The target is a thioesterase from Rhodobacterales.

Target sequence: MRTYVQTWHCDEMGHMNVRHYLGMFDDAAFVLIAMIGHVTDDTYGWADVQHTLRYLQETPRGTAIVVTSELVKLGGKSMTVLHRMTDAATGDVLAEAETVTVYFDLKARKAAPIPDHFREALQAL

Starting nanobody, numbered sequentially along the chain: EVQLVESGGGLVQAGESLRLSCAASGSSISNLPAGWYRQPPGKQREGVAAIVNDVNMGYAESVKGRFAISKANAKNTVYLQMNSLRPEDTAVYYCKVWLGDNSYWGQGTQVTVSS

Backbone model:
Amino acid sequence: MRTYVQTWHCDEMGHMNVRHYLGMFDDAAFVLIAMIGHVTDDTYGWADVQHTLRYLQETPRGTAIVVTSELVKLGGKSMTVLHRMTDAATGDVLAEAETVTVYFDLKARKAAPIPDHFREALQAL
Amino acid sequence: EVQLVESGGGLVQAGESLRLSCAASGSSISNLPAGWYRQPPGKQREGVAAIVNDVNMGYAESVKGRFAISKANAKNTVYLQMNSLRPEDTAVYYCKVWLGDNSYWGQGTQVTVSS
């Protein structure tokens, strides 16, 4: 995922406010789930159950950033994805988010086994 | 309720370009996430591109640098620009829009790339 740090993302010191880091990581996670072919309906979904964020460098206004996603762990009902935000010009790692996400049966309101076609798509990342 | 109609598919030779259009009606797609999927012959439907918040775009690795998703809110239309087409890009291409907890699909448009 590619995006830019806009003026409204920044605090008074010209650096991106911490609230927008999670928003950009959440957008990257949405793109990941869309790319593995998940069809949103009222029966199954993906639910984030944990985020661990690390802020490694300040992100100035106008920074071009790239968010990449890497599968760290694939369980029976859950996945752990590392999202890495990098400066597109320098390659410096600016922030990271490790997200634990469960495949969720919306009607039963509980975690469900990840279907094989999603497992295959996730492992091909 | 949103209705989606894809167009712009066809038969092309490898290395050529096509632009797919997905015209939405029934509701505005402004600020709605949108995406393109494809189903190659004999294979499962796979994600191709998605656009979130009108400015955040993601692509399948196989199409990065060749395909570009865009949205024209004034025309209520989502586009897929496909450059440097390859025979493995042959598929039925589907547009998708997310609205709340639901998603909406077009009927698909055939793209066939010959060598």

All structures and effects on binding described here come from computation rather than experiment.

The first mutant carries P33T in CDR1, where the proline rests against the target's Phe30. Predicted affinity decreases, and the threonine variant cannot be placed reliably. A hydroxyl is probably a poor partner for this nonpolar ring. The starting design remains the template, the best design so far.

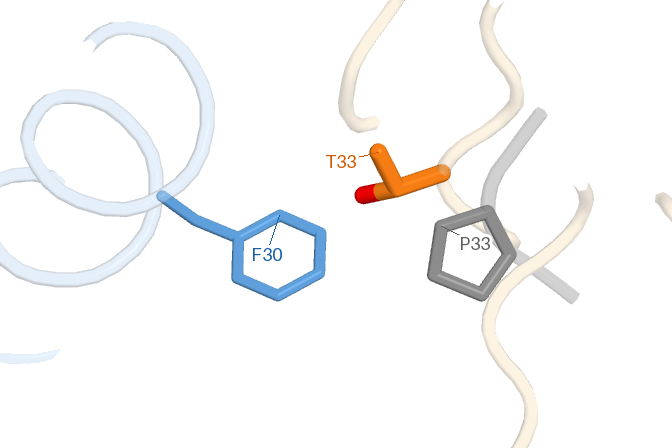
P33T beside the target's Phe30, with the old side chain gray, the new one orange and target residues blue. These views use one predicted model apiece and draw its polar contacts as dashes; only those that persist from model to model count as bonds in the text.

Y59F removes the hydroxyl from a CDR2 tyrosine that grazes the target's Met35. Predicted affinity increases, and this mutant becomes the template. Phe59 makes the same glancing contact, while the binder's Trp105 loses its packing with the target's Val39. A less polar ring may suit the methionine, but the contacts do not really explain the gain.

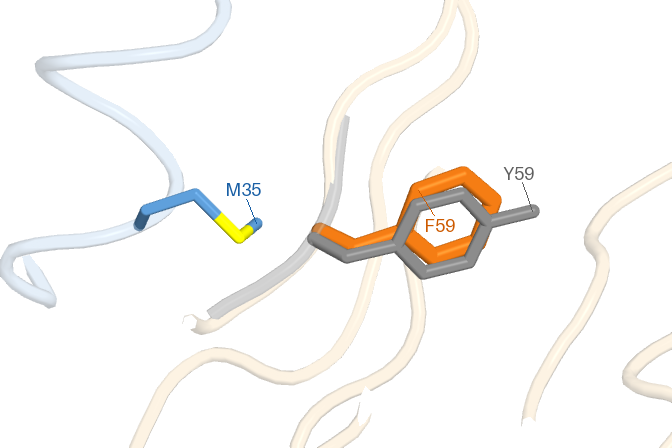
Y59F near the target's Met35.

Next come V55G, M57S and S103R together. In CDR2, Val55 brushes the target's Arg2 and Thr3, and Met57 shares a backbone hydrogen bond with Arg2; Ser103 in CDR3 has no lasting contact. There is a large increase in predicted affinity, and all three pass into the template.

Gly55 makes no consistent contact and Ser57 only skims the target's Met1 and Val31, but Arg103 lies against its Asp42, a plausible charge match. The framework also engages: Tyr37 meets the target's Val39, Gln44 meets His38, and Arg45 forms a backbone hydrogen bond with Val39. This mutant alone cannot apportion the credit.

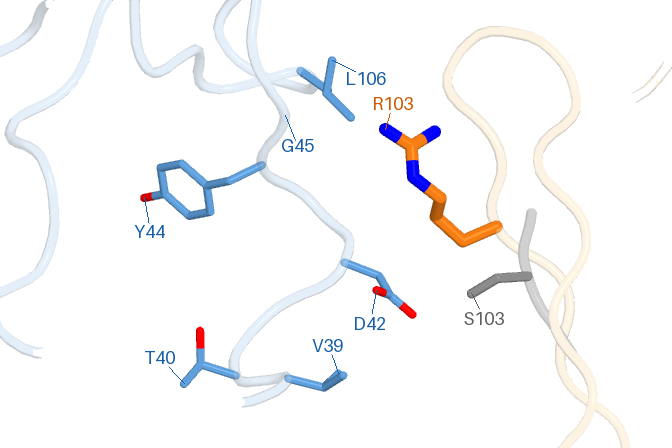
S103R with the target's Val39, Asp42, Tyr44 and neighbors.

D101S changes a CDR3 aspartate that sits against the target's Leu106 and forms a salt bridge with Arg109. Predicted affinity decreases sharply, with no dependable binding mode. Serine is short and neutral, so loss of the ion pair is the likely cause.

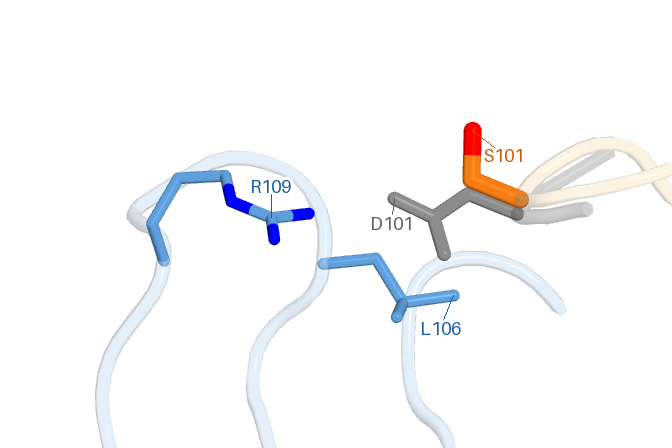
D101S laid onto the template's pose, by the target's Leu106 and Arg109.

D101Q offers the same Leu106 and Arg109 a longer side chain ending in an amide. Again predicted affinity decreases greatly, and the pose is uncertain. Glutamine can form hydrogen bonds, but these apparently cannot replace the charge.

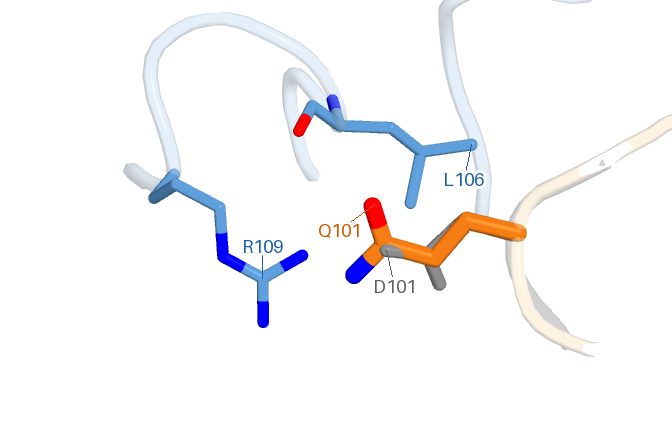
D101Q laid onto the template's pose, near the target's Leu106 and Arg109.

R103S restores the original serine in place of the arginine lying against the target's Asp42. The result is a large decrease in predicted affinity. Ser103 finds no stable partner, and the three framework contacts that arrived with the arginine disappear, although the binder's Arg45 and Trp105 now touch the target's His38. This isolates Arg103 as an important part of the earlier gain, perhaps because its long, positive side chain helps hold the framework against the target's loop.

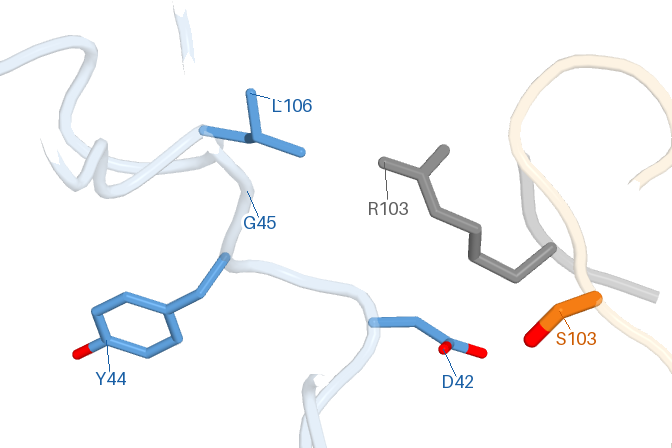
R103S with the target's Asp42, Tyr44, Gly45 and Leu106.

The following mutant combines D54E, N56H and K96R. Asp54 sits near the like charge of the target's Asp27; Asn56 touches Met1 and Asp27 and hydrogen-bonds to Thr3 and Asp27; Lys96 forms a salt bridge with Asp42. Predicted affinity decreases substantially.

Glu54 reaches the target's Trp8 and His56 preserves both hydrogen bonds, but Arg96 gives up the salt bridge and only grazes the target's His38, Val39 and Thr40. The binder's Gln44 and Arg45 also lose their hold on that loop. The missing bridge is a reasonable suspect, though no substitution is tested separately.

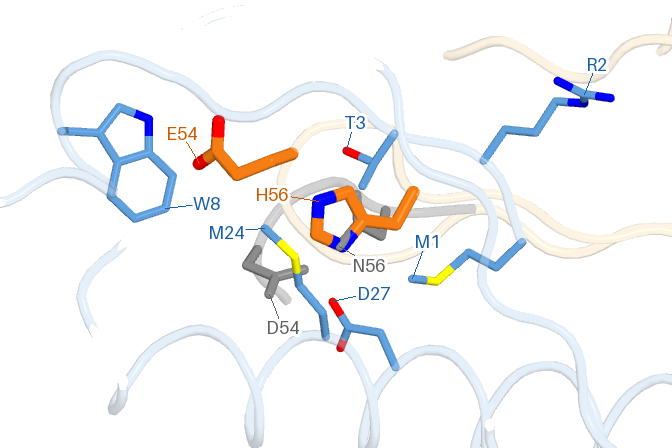
N56H and D54E near the target's Met1, Thr3, Trp8 and Asp27.

V52A trims a CDR2 valine nestled against the target's Asp27 and Phe30. Predicted affinity decreases steeply, and no convincing complex emerges. Removing two methyl groups probably leaves a gap beside the aromatic ring. The template keeps its valine.

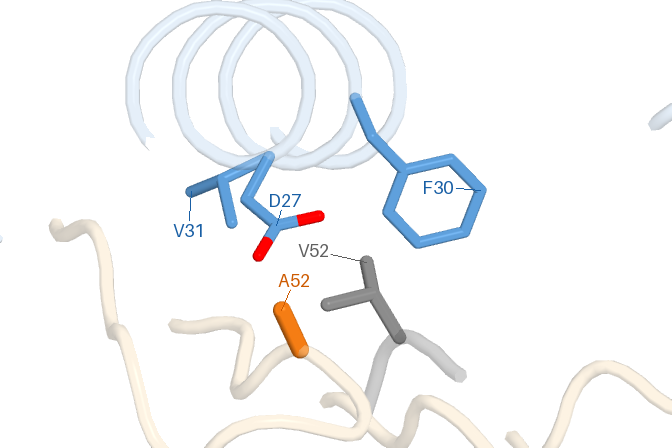
V52A with the target's Asp27, Phe30 and Val31.

D101T puts a small, branched residue where the aspartate meets the target's Leu106 and Arg109. A large decrease in predicted affinity follows. The nanobody shifts, Thr101 only brushes the target's Asp42, and the binder's Arg45 no longer leans on Val39. The salt bridge may therefore help set the orientation of the whole binder.

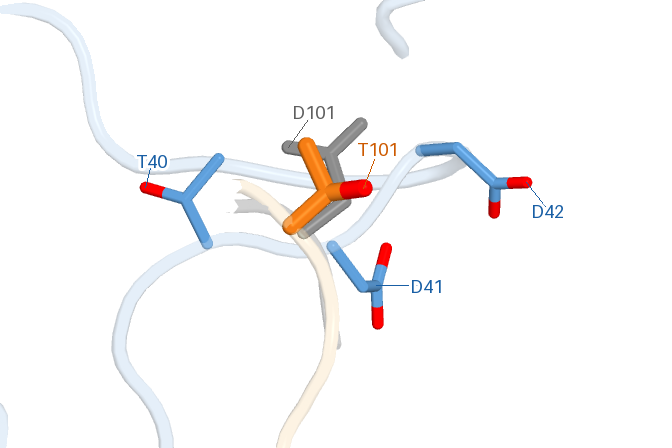
D101T near the target's Thr40, Asp41 and Asp42, with the old binder laid onto the new pose.

With D101W, a bulky aromatic replaces that same partner of the target's Leu106 and Arg109. Predicted affinity decreases heavily, and the model settles on no trustworthy arrangement. Tryptophan could in principle cover a leucine or stack with an arginine, but four neutral replacements of different sizes now point to a need for negative charge.

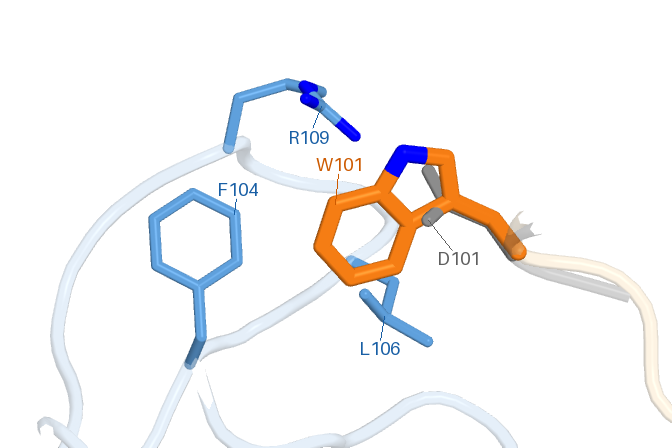
D101W laid onto the template's pose, among the target's Phe104, Leu106 and Arg109.

N56Q, F59Y and R103S are then combined. Asn56 hydrogen-bonds to the target's Thr3 and Asp27, Phe59 lightly touches Val31 and Met35, and Arg103 adjoins Asp42. Predicted affinity decreases by a wide margin, leaving no reliable pose. Losing Arg103 is costly even alone and the tyrosine undoes an earlier gain, so little can be concluded about glutamine at position 56.

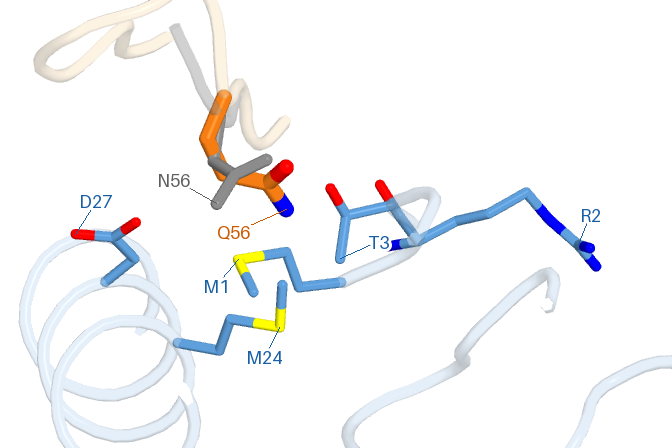
N56Q laid onto the template's pose, near the target's Met1, Thr3 and Asp27.

S57T adds a methyl group to a CDR2 serine that only skims the target's Met1 and Val31. Predicted affinity decreases strongly, and the binder's placement becomes uncertain. Such light contacts do not explain this. The position has held a larger methionine, so branching near the backbone is a likelier problem than size.

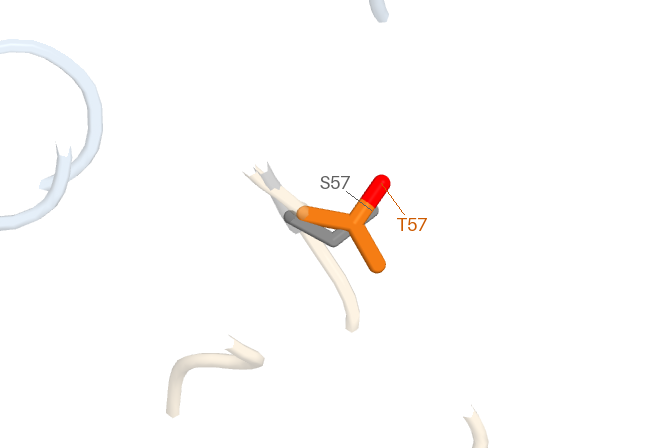
S57T laid onto the template's pose, with no target residue close enough to draw.

Another mutant joins F59Y, L99E and R103S. Phe59 grazes the target's Val31 and Met35, Leu99 in CDR3 has no persistent contact, and Arg103 lies against Asp42. The decrease in predicted affinity is large. Tyr59 brushes Met35, Glu99 finds no partner, and Ser103 scarcely reaches Asp42, while the binder's Tyr37 and Arg45 release the target's Val39. This resembles R103S alone, so the glutamate's own effect is unknown.

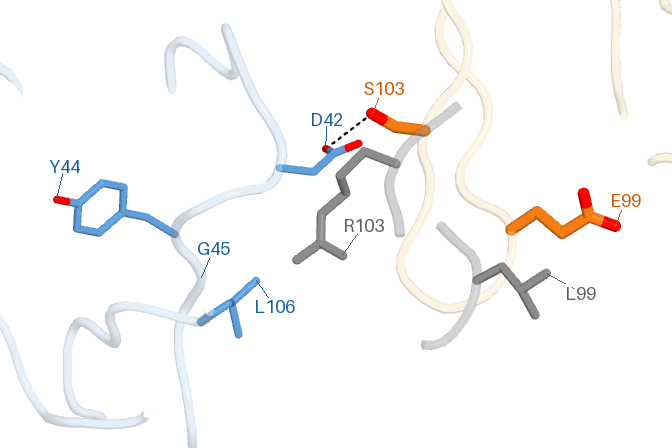
R103S and L99E with the target's Asp42, Tyr44, Gly45 and Leu106.

N56Q, W98F and D101S together alter the asparagine bonded to the target's Thr3 and Asp27, the CDR3 tryptophan covering Phe30 and Ala34, and the aspartate paired with Arg109. Predicted affinity decreases greatly. The nanobody adopts a different pose, with Gln56 grazing the target's Met35, Phe98 against Asp27 and Phe30, and Ser101 faintly touching Trp8, His9 and Asp27. Since D101S is very damaging by itself, the other two substitutions cannot be judged.

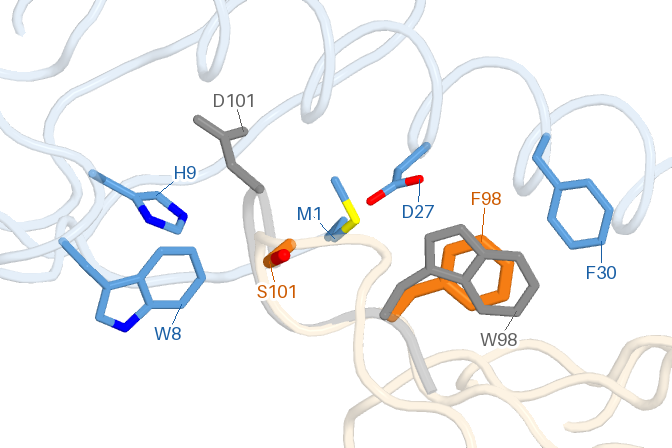
D101S and W98F near the target's Trp8, His9, Asp27 and Phe30, with the old binder laid onto the new pose.

D54S replaces the CDR2 aspartate that lies close to the target's Asp27. Predicted affinity increases, making this mutant the template. Ser54 hydrogen-bonds to Asp27, so a probable repulsion gives way to a favorable contact. The backbone hydrogen bond from the binder's Arg45 to the target's Val39 is lost, which suggests it is dispensable.

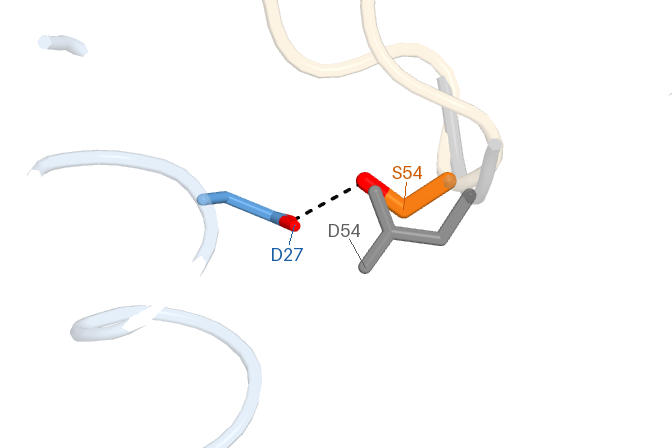
D54S beside the target's Asp27.

P33L exchanges the proline against the target's Phe30 for a larger aliphatic residue. Predicted affinity is essentially unchanged, and the template keeps proline. Leu33 still rests on Phe30. Set beside the threonine result on the starting design, this suggests that nonpolar character matters more here than proline's rigid ring.

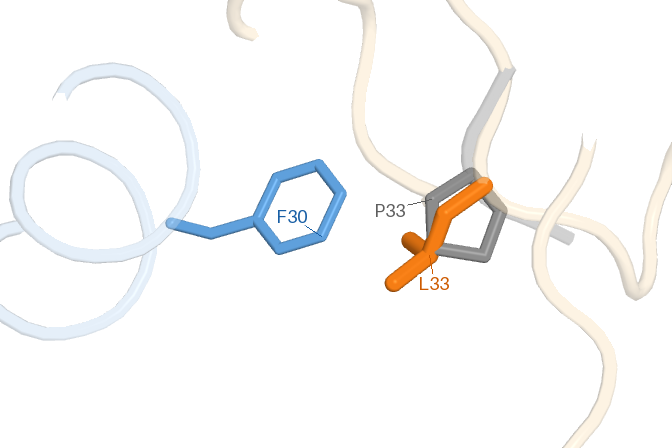
P33L beside the target's Phe30.

The best design overall carries D54S, V55G, M57S, Y59F and S103R. Its predicted affinity is far above that of the starting nanobody, and its interface is modelled with confidence.

Final sequence: EVQLVESGGGLVQAGESLRLSCAASGSSISNLPAGWYRQPPGKQREGVAAIVNSGNSGFAESVKGRFAISKANAKNTVYLQMNSLRPEDTAVYYCKVWLGDNRYWGQGTQVTVSS

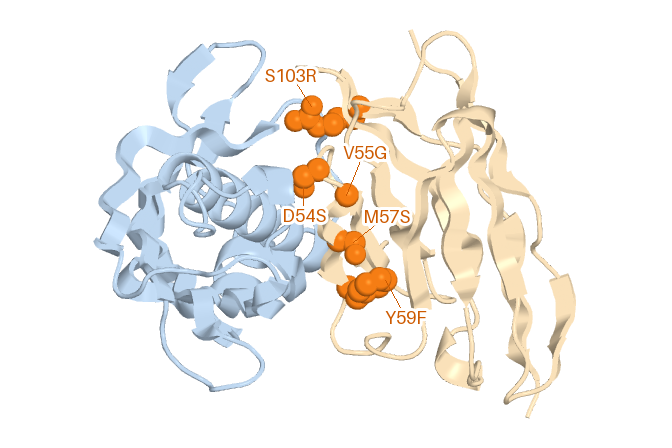
The final complex, with the target pale blue, the binder pale orange and side chains that differ from the start as orange spheres.

The predictions favor a nonpolar cover over the target's Phe30 and Ala34, supplied by the binder's Pro33, Val52 and Trp98. Leucine serves about as well at position 33, whereas threonine there or alanine at 52 is disfavored. Beside this patch, the target's Asp27 suits neutral hydrogen-bond donors such as the binder's Ser54 and Asn56, rather than another carboxylate.

Elsewhere the predictions favor complementary charges: the binder's Asp101 for the target's Arg109, and its Lys96 and Arg103 for Asp42, with the evidence strongest for positions 101 and 103. The framework completes the interface, with Tyr37, Gln44, Arg45 and Trp105 gripping the target from Ala34 to Asp42. At the binder's edge, phenylalanine is preferred to tyrosine at 59 and serine to threonine at 57. Above all, the predictions argue against neutralizing Asp101, returning Arg103 to serine, or thinning the packing around the target's Phe30.